# Nanobody designs against a Chloroflexota thioredoxin

The target is thioredoxin from an unclassified member of the Chloroflexota, and the binder is a nanobody. The target sequence may be one domain of the protein.

Target sequence: MRGPIQVTERTFEREVLQPAVPVLVDFWASWCPSCRALAPALDEVSREEADRLKVVKIDVDRDPVLADRYGVDGLPTLILFQHGREVGRVVGALPKHALLAHFGKHLIPVSAA

Starting nanobody: QVQLQESGGGLVQAGGSLRLSCTVSGRTSSTKALGWFRQAAGKGREFVAAMIWGSGSTYHTDSVKGRFTISKDSAKNTMYLQMNSLKPEDTAVYYCAHMPSVRNPSIPSYYVNWGQGTQVTVSS

The predicted pose of the binder on its target:
């Protein structure tokens, strides 16, 4: 089980727009303290919800074009994509339970295999 | 285009306070961050503090943390730098700068527009 993967403009379509499961995108920066505070919660969500949700990260210093394209006006900004479309967003660090409460209505139910 | 106007500089005794203002005009909707930099005589330009405009998040260099406070008045498109407990080493020309993207606020080359500067002189 891996934590969130780094995504760039070159990989964005493949990693964010094309997946069948919802994709939660964390726009972040290393100089952003609340981004660091969010990271443990995202790591937990990424591991625990892996069959329902894909979590990726985009570094705004490396990809300012993507950040500008999606109107990122503060950090961290979390954007949920479903079927290639933005379906929700939050600005600021949240604890795990608040992330799941806010985005949970878009998640695919856990498979009972 | 964006224009920046600083004001509030001057001469103050050590331990005193000043409040700098930076008013943004022109295409103000492009403002993603505003920063304060300073340049002492014979030295390079140093990052002081910045605000990410939308979120209001603030960032300070270590030497001013706890003494300088950055704030805004969104209705006036104005950023403020409240400078308390001033020291002679704070003497410099202070510049306001404008960034149209959310990027590392300590990096001068990410700022595309700069004010003309306002002199702050702190006497011992």
């Amino acid at each position: 089980m891996r934590g969130p993967i780094q995504v760039t403009e070159r990989t964005f379509e493949r990693e964010v727009l094309q997946p069948a499961v919802p994709v939660l995108v964390d726009f972040w920066a290393s100089w952003c303290p609340s981004c660091r505070a969010l990271a443990p919660a995202l790591d937990e969500v990424s591991r625990e919800e892996a069959d329902r949700l894909k979590v990726v990260k985009i570094d705004v210093d490396r990809d300012p074009v993507l950040a500008d394209r999606y109107g990122v006006d503060g950090l961290p900004t979390l954007i949920l994509f479903q079927h290639g479309r933005e379906v929700g967003r939050v600005v600021g660090a949240l604890p795990k339970h608040a992330l799941l409460a806010h985005f949970g209505k878009h998640l695919i139910p856990v498979s009972a295999a | 285009q964006v224009q920046l106007q600083e004001s509030g500089g001057g001469l103050v005794q050590a331990g005193g306070s000043l409040r700098l203002s930076c008013t943004v005009s022109g295409r103000t909707s492009s403002t993603k961050a505003l920063g304060w930099f300073r340049q002492a005589a014979g030295k390079g330009r140093e990052f002081v503090a910045a605000m990410i405009w939308g979120s209001g998040s603030t960032y300070h260099t270590d030497s001013v943390k706890g003494r300088f406070t950055i704030s805004k008045d969104s209705a006036k498109n104005t950023m403020y730098l409240q400078m308390n407990s001033l020291k002679p080493e704070d003497t410099a020309v202070y510049y306001c700068a404008h960034m149209p993207s959310v990027r590392n606020p300590s990096i001068p080359s990410y700022y595309v527009n700069w004010g003309q500067g306002t002199q702050v002189t702190v006497s011992s």

Residues are numbered sequentially along each chain as shown, not by an antibody scheme. Structures and outcomes alike are computed: modelled interfaces are scored to predict binding, and nothing here is measured.

## The site

The nanobody sits over the active-site end of thioredoxin, whose paired cysteines reduce disulfide bonds in other proteins. Target residues W31 and C32 lie in a loop, with P33 at the start of the helix that follows. Around them are the loop residues V60, D61, V72, D73, G74 and L75, and the helical residues P64, V65 and D68. The surface therefore offers an exposed aromatic ring, some nonpolar patches and three acids: D61, D68 and D73.

In the starting model, binder K32 in CDR1 forms a salt bridge with target D73. From CDR2, I52 and Y59 pack against W31, and Y59 also touches P33. CDR3 supplies the rest: S101 hydrogen-bonds to D68, V102 packs on D73 and L75, R103 lies on P64, and N104 and P105 both rest on W31. The backbone of N104 also hydrogen-bonds to D61.

Each mutant below is compared with the running best, which at first is the starting design.

## G to I at position 54, S to G at position 55

This CDR2 mutant puts a bulky nonpolar side chain at 54 and removes the side chain at 55. The pair is predicted to impair binding, so the start remains the running best. Before the swaps, G54 only grazes target D73, and S55 only grazes D73 and G74. Afterwards, the model places neither new residue with confidence. A greasy isoleucine beside an acid is a plausible mismatch, but the two swaps are not separated.

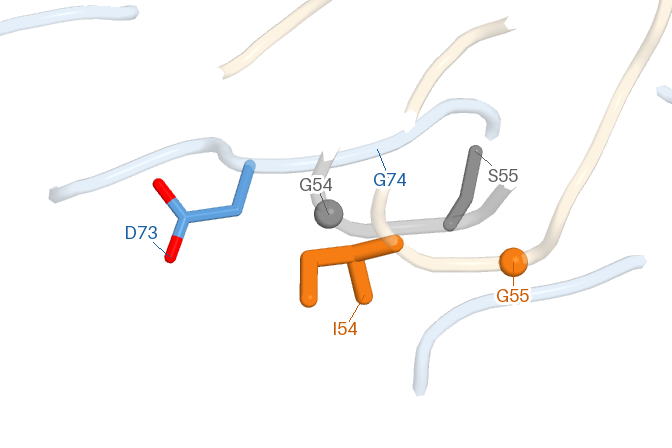
Swaps G54I and S55G near target D73 and G74, with the old side chains in gray, the new ones in orange and the target's residues in blue. Here and below, any dashes link polar atoms that lie close in one sampled model; the text counts only contacts that most of the models share.

## I to L at position 52

This CDR2 swap trades one nonpolar side chain for another of the same size. The calculation sees next to no difference, and the mutant is not carried forward. I52 packs on target W31, while L52 leaves the ring for light contact with D73, G74 and L75. The similar size and greasiness of the two residues may be why the shift costs so little.

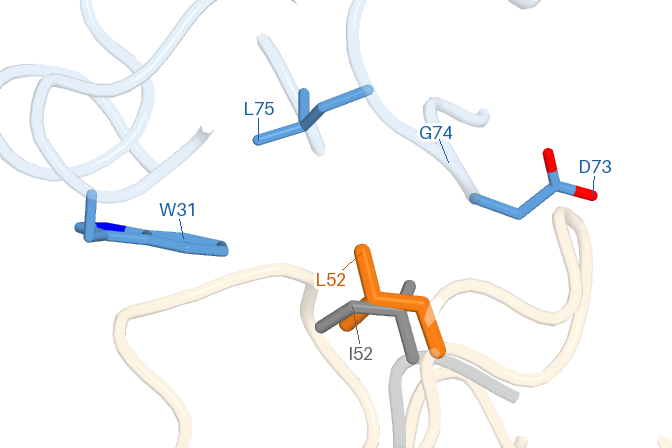
Swap I52L, with target W31, D73, G74 and L75.

## G to A at position 54, V to I at position 102

One swap adds a methyl group in CDR2, and the other lengthens a nonpolar side chain in CDR3. Together they are expected to help, and this mutant becomes the running best. A54 now packs on target D73, which G54 merely grazed. I102 keeps V102's contacts with D73 and L75 and adds W31. The extra nonpolar surface at 102 probably suits the tryptophan ring, though the gain belongs to the pair.

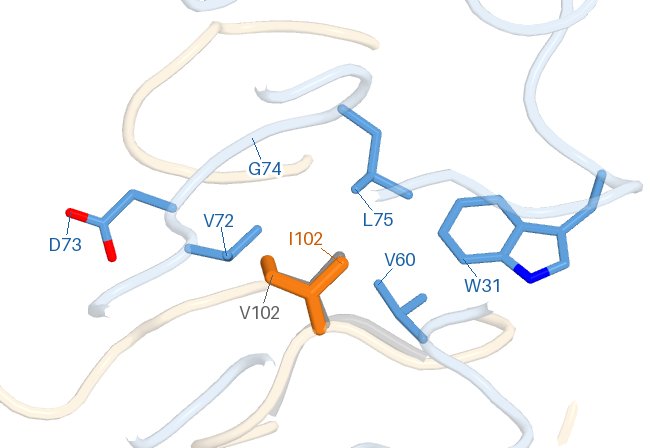
Swap V102I, with target W31, V60, V72, D73, G74 and L75.

## S to A at position 106

This CDR3 swap removes a hydroxyl group. The predicted binding stays level, and the running best is unchanged. Neither S106 nor A106 has a steady contact with the target, so a neutral result is unsurprising: the lost hydroxyl was not serving the interface.

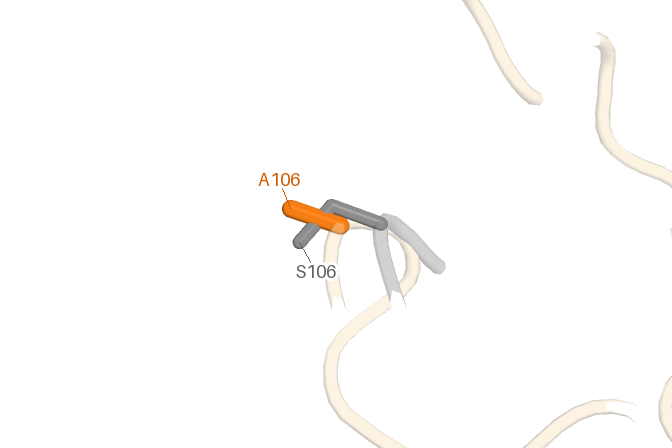
Swap S106A, with no target residue close enough to be drawn.

## K to Y at position 32, N to S at position 104

Here CDR1 loses its lysine and CDR3 loses an asparagine. The mutant is a much poorer predicted binder and is dropped. In the running best, K32 pairs with target D73, while N104 packs on W31 and hydrogen-bonds to D61 through its backbone. Neither Y32 nor S104 is placed with confidence. Tyrosine cannot replace lysine's positive charge, a likely part of the loss, but the share due to N104S is unknown.

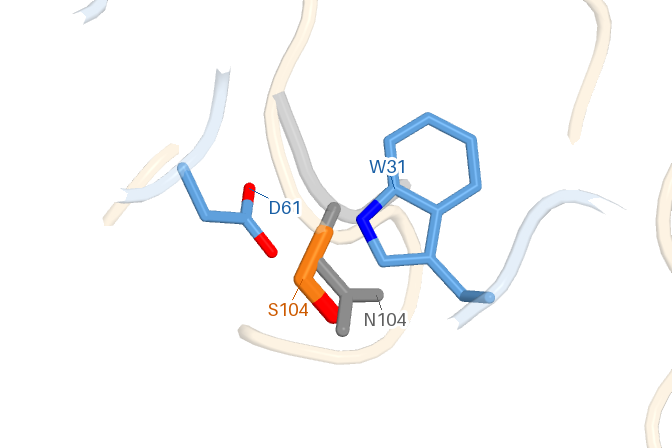
Swap N104S, with target W31 and D61.

## I to V at position 102, S to G at position 106

This mutant shortens the side chain at 102 back to valine and strips the one at 106. It is disfavored by the calculation, and the running best stands. V102 still reaches the same target residues as I102: W31, D73 and L75. Position 106 touches nothing steadily before or after. Valine has less nonpolar surface to offer, which may weaken the packing, but glycine could also loosen the loop, and the contacts do not decide between them.

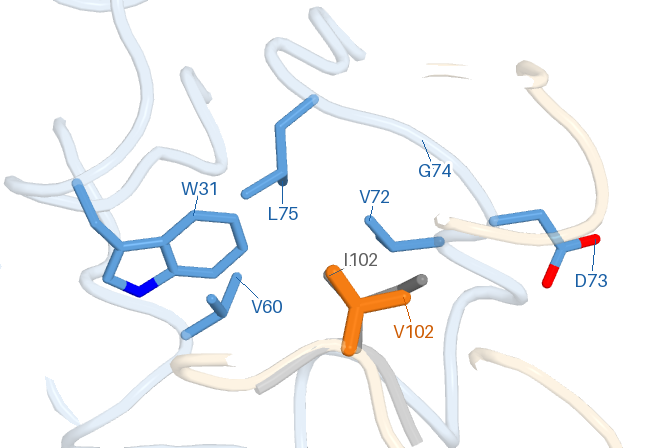
Swap I102V, with target W31, V60, V72, D73, G74 and L75.

## A to Y at position 54, N to D at position 104

A large aromatic side chain enters CDR2 while an acid enters CDR3. The pair is predicted to impair binding and is not kept. Y54 still packs on target D73, as A54 does. D104 also keeps the old contacts, packing on W31 and bonding to D61 through its backbone, but its negative charge now sits close to that of D61. Repulsion between the two acids is a reasonable suspect, though Y54 may share the blame.

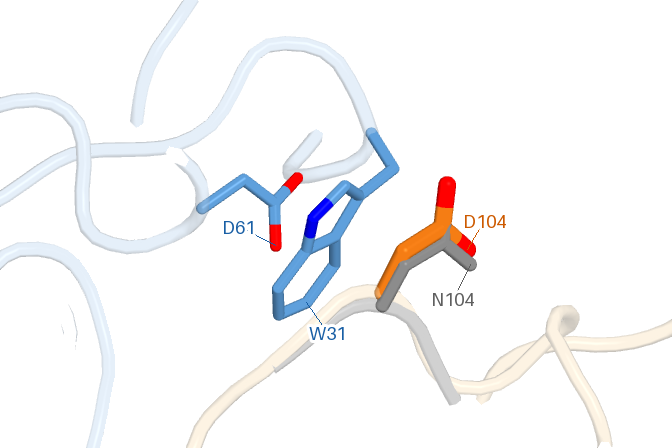
Swap N104D, with target W31 and D61.

## Y to R at position 59, Y to S at position 110

Both swaps remove a tyrosine, one from CDR2 and one from CDR3. Predicted binding falls sharply, and the running best stays in place. Y59 packs on target W31, whereas Y110 only brushes D61. Neither R59 nor S110 is placed with confidence. Losing an aromatic side chain against W31 probably matters, but this mutant cannot show how much of the fall comes from each position.

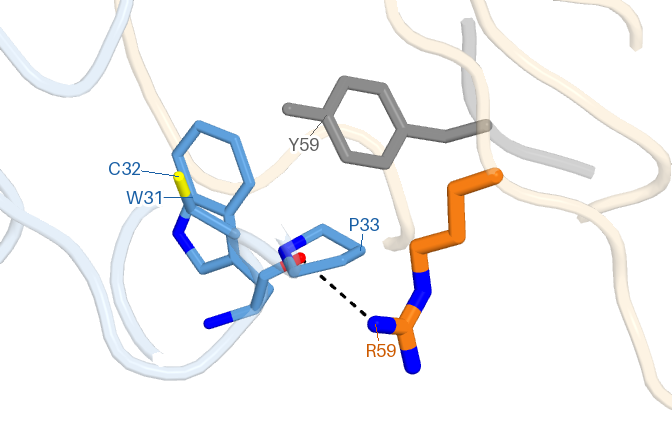
Swap Y59R, with target W31, C32 and P33.

## K to H at position 32, S to K at position 101

This mutant changes the lysine in CDR1 and introduces another in CDR3. It is expected to hurt binding badly, and it is set aside. K101 gains a salt bridge with target D68 where S101 had a hydrogen bond, but H32 only grazes D73, where K32 had a salt bridge. Elsewhere, A54 no longer packs on D73 and N104 loses its backbone bond to D61, while I102 gains contact with G74. Histidine is mostly uncharged at neutral pH, so it probably answers D73 less well than lysine does.

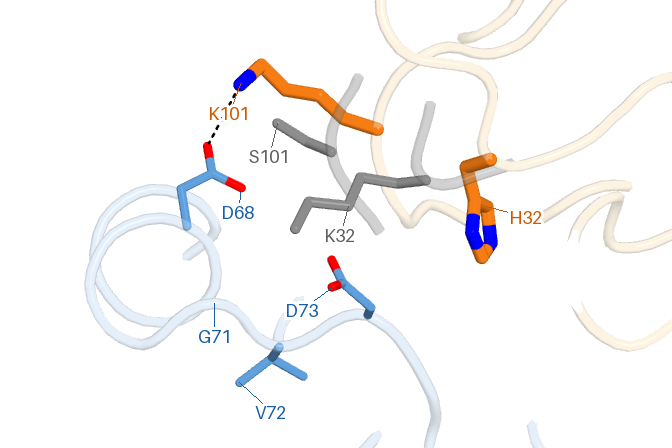
Swaps K32H and S101K, with target D68, G71, V72 and D73.

## K to P at position 32, Y to N at position 59

Here proline replaces the CDR1 lysine, and a small polar residue replaces the CDR2 tyrosine. The calculation strongly disfavors the mutant, which goes no further. P32 has no charge and barely meets target D73. N59 gives up Y59's packing on W31 for a side-chain hydrogen bond to the backbone of W31. R103 picks up a salt bridge with D68, but A54's packing on D73 and N104's backbone bond to D61 disappear. The new polar contacts apparently do not repay the lost ones, though the two swaps remain entangled.

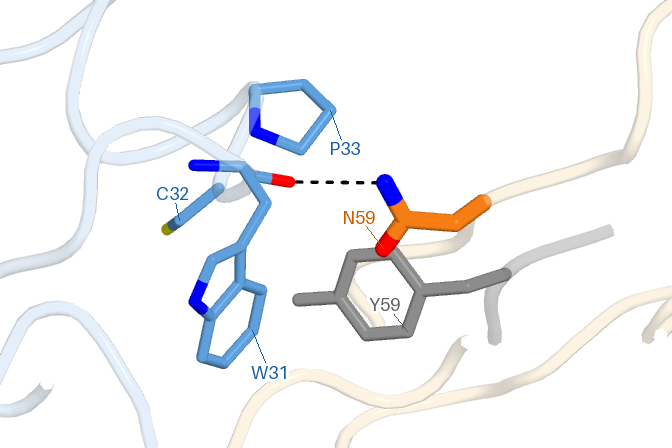
Swap Y59N, with target W31, C32 and P33.

## R to K at position 103

This single CDR3 swap keeps the positive charge but changes the shape of the group that carries it. The result is a far poorer predicted binder, and R103 stays. R103 packs on target P64, whereas K103 leaves that residue and only skims W31 and D61. The hydrogen bond from S101 to D68 is lost as well. Since the charge is conserved, arginine's broad, flat end group is probably what suits this spot.

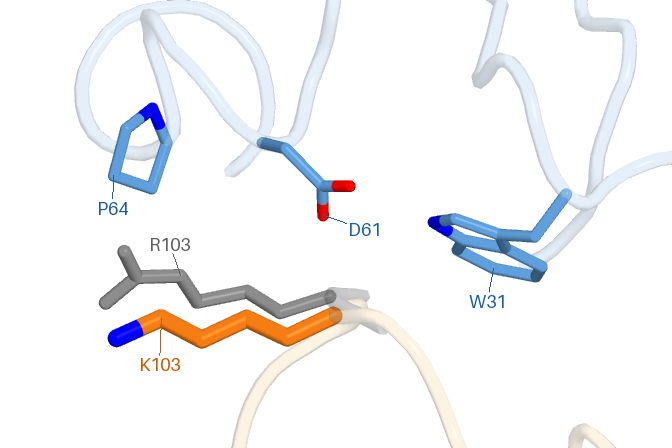
Swap R103K, with target W31, D61 and P64.

## P to I at position 105

This single CDR3 swap replaces a rigid ring with a flexible nonpolar side chain. Predicted binding drops steeply, and the running best is kept. P105 packs on target W31, while I105 has no trustworthy placement. Both residues are nonpolar, so greasiness alone seems not to be enough; the stiffness proline gives the loop may matter too.

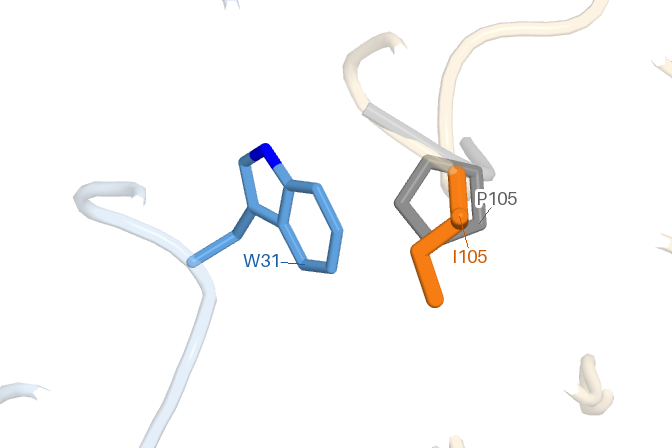
Swap P105I, with target W31.

## T to I at position 28, S to L at position 101

Both swaps replace a small polar residue with a larger nonpolar one, in CDR1 and CDR3. The mutant is favored by the calculation and becomes the running best. L101 gives up the hydrogen bond to target D68 but packs on both P64 and D68. K32 now forms a salt bridge with D68 as well as D73. Position 28 has no steady contact in either form. Nonpolar packing against P64 is a likely contributor, but T28I is not tested apart from it.

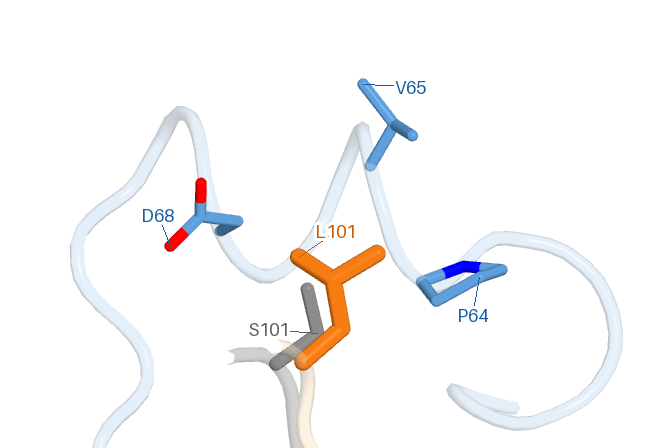
Swap S101L, with target P64, V65 and D68.

## Y to E at position 59, N to R at position 104

CDR2 exchanges an aromatic ring for an acid, and CDR3 gains a long, positively charged side chain. The mutant is predicted to bind much less well and is rejected. R104 looks good on contacts alone: it keeps the packing on target W31 and the backbone bond to D61, and adds a hydrogen bond to S30. E59, by contrast, barely touches W31. The lost aromatic packing is the more visible defect, although the pairing leaves R104's own effect open.

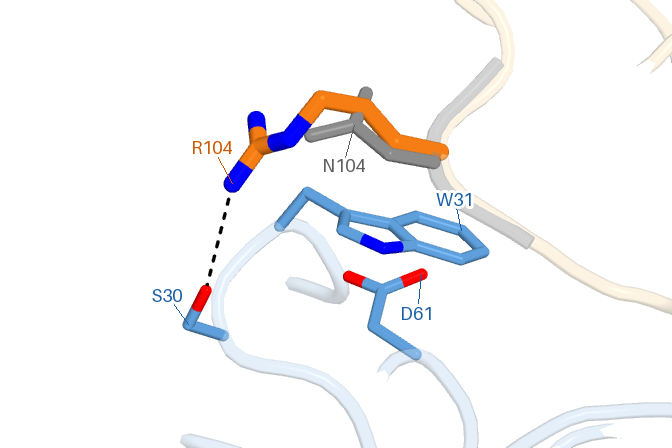
Swap N104R, with target S30, W31 and D61.

## I to Y at position 52, S to T at position 55

Both CDR2 swaps add bulk. They are expected to hurt binding severely, and neither is carried forward. Y52 still packs on target W31, and T55 still grazes D73 and G74, now with V91 too. The visible loss is elsewhere: I102 no longer packs on W31. The larger tyrosine may crowd I102 away from the ring, but the contacts do not prove it.

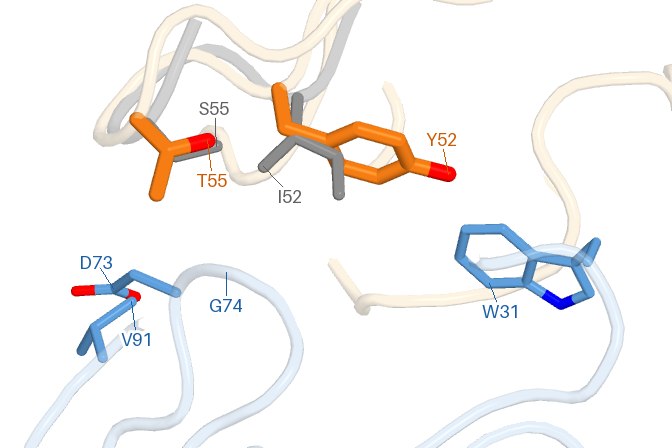
Swaps I52Y and S55T, with target W31, D73, G74 and V91.

## K to N at position 32, L to F at position 101

This mutant removes the CDR1 charge and puts an aromatic ring in place of the CDR3 leucine. It is a far poorer predicted binder, so the running best holds. K32 had salt bridges with target D68 and D73, and L101 packed on P64 and D68. Neither N32 nor F101 is placed with confidence. Asparagine is neutral and cannot form those salt bridges, a probable cost, while the effect of F101 alone is unresolved.

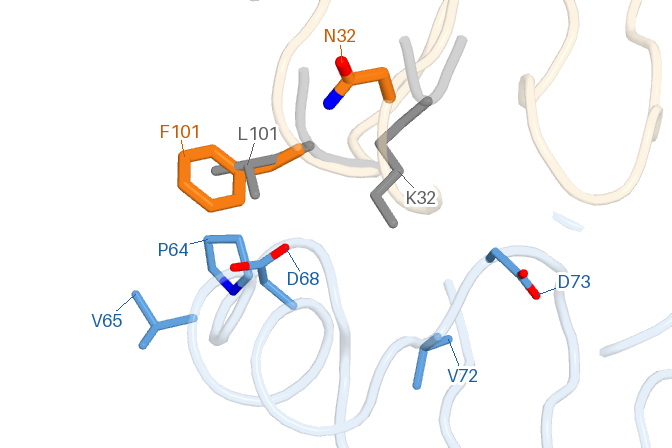
Swaps K32N and L101F, with target P64, V65, D68, V72 and D73.

## A to V at position 33

This single CDR1 swap enlarges a small nonpolar side chain. It is predicted to improve binding, and the mutant becomes the running best. Neither A33 nor V33 has a steady contact with the target, so the contacts do not explain the gain. An indirect effect, such as better packing within the nanobody, is possible but not shown.

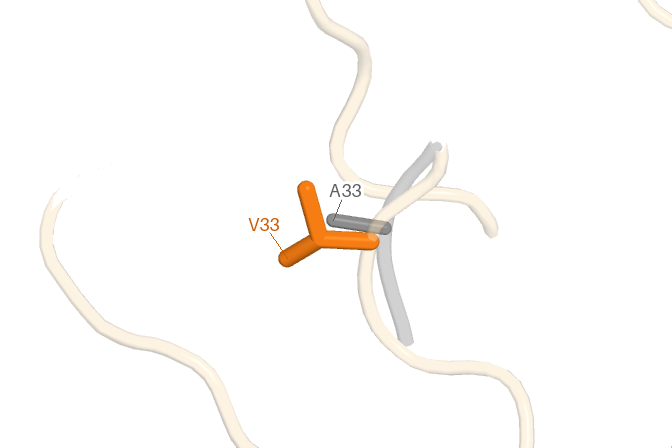
Swap A33V, with no target residue close enough to be drawn.

## I to P at position 102

This single CDR3 swap replaces a flexible nonpolar side chain with a rigid ring. The calculation disfavors it heavily, and I102 is retained. I102 packs on target W31, D73 and L75, but P102 has no confident placement. Proline restricts the backbone and offers less nonpolar reach, so it probably cannot fill the same role.

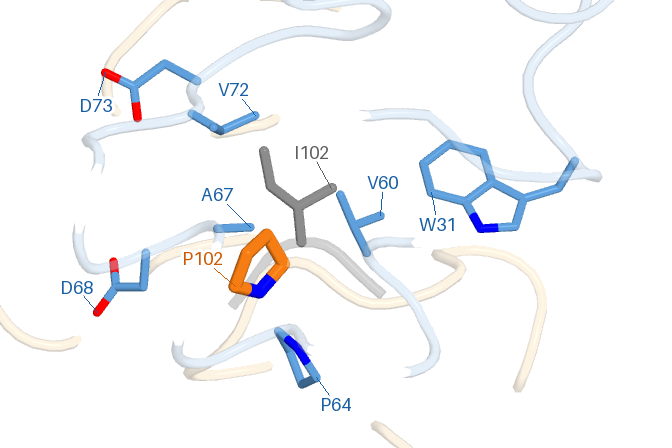
Swap I102P, with target W31, V60, P64, A67, D68, V72 and D73.

## I to L at position 52, P to F at position 105

A conservative CDR2 swap is joined by an aromatic one in CDR3. Predicted binding is badly impaired, and the mutant is discarded. L52 packs on target G74, where I52 lightly touched D73, G74 and L75. F105 keeps P105's packing on W31, so that contact alone does not secure the interface. I52L was nearly neutral by itself in an earlier background, which points towards F105, perhaps because the loop loses proline's stiffness.

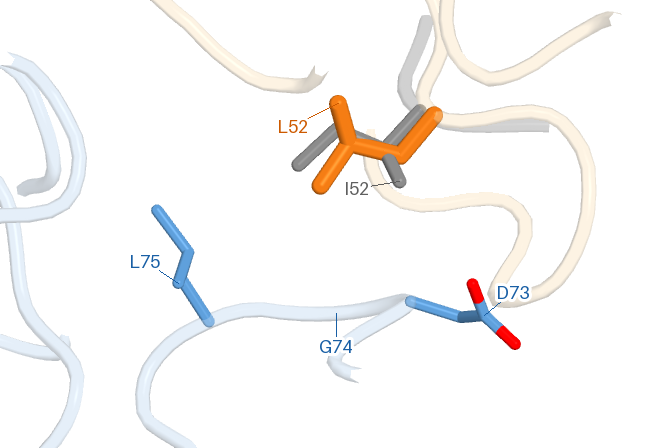
Swap I52L, with target D73, G74 and L75.

## The final design

The best design overall is the A33V mutant, which carries G54A, V102I, T28I, S101L and A33V together. It is predicted to bind far better than the start, and its modelled interface is confident.

Final nanobody: QVQLQESGGGLVQAGGSLRLSCTVSGRISSTKVLGWFRQAAGKGREFVAAMIWASGSTYHTDSVKGRFTISKDSAKNTMYLQMNSLKPEDTAVYYCAHMPLIRNPSIPSYYVNWGQGTQVTVSS

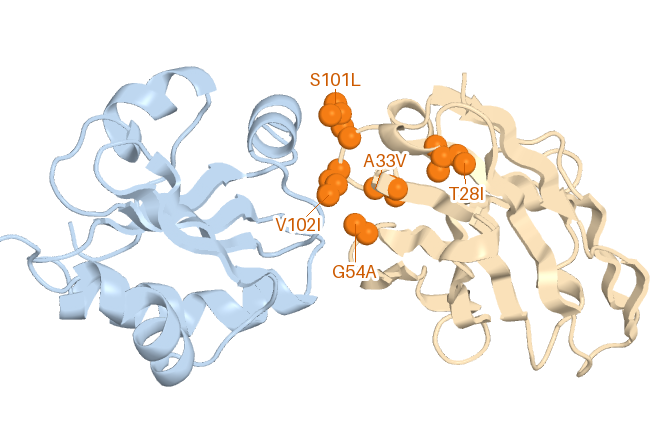
The whole final complex, with the target in pale blue, the binder in pale orange and the side chains that differ from the start as orange spheres.

## What this target wants from a binder

The predictions favor a positive charge facing target D68 and D73. Lysine at binder position 32 supplies it, and every mutant that replaces it, with Y, H, P or N, falls far behind. Each of those carries a second swap, so the case is consistent rather than isolated. An acid near D61 is best avoided, as N104D suggests, again within a pair.

Target W31 favors a close nonpolar and aromatic cover. Tyrosine at 59 looks important, since R, N and E all lose its packing and fare much worse, always alongside another swap. Isoleucine at 102 is the best choice seen: proline is clearly disfavored on its own, and valine trails in a pair. At 52, leucine is tolerated in place of isoleucine, while tyrosine appears in a much poorer pair.

The clearest single-swap lessons lie in CDR3. Arginine at 103 should stay, because lysine keeps the charge but loses the contact with P64. Proline at 105 should stay too: isoleucine fails alone, and phenylalanine fails in a pair despite still packing on W31.

Leucine at 101 is favored beside P64 and D68, though it arrives with T28I. At 54, small alanine is the best seen, and the bulkier isoleucine and tyrosine both appear in poorer pairs. Finally, A33V is a reminder that a residue without target contact can still improve the prediction, while S106A shows that such a change can also do nothing.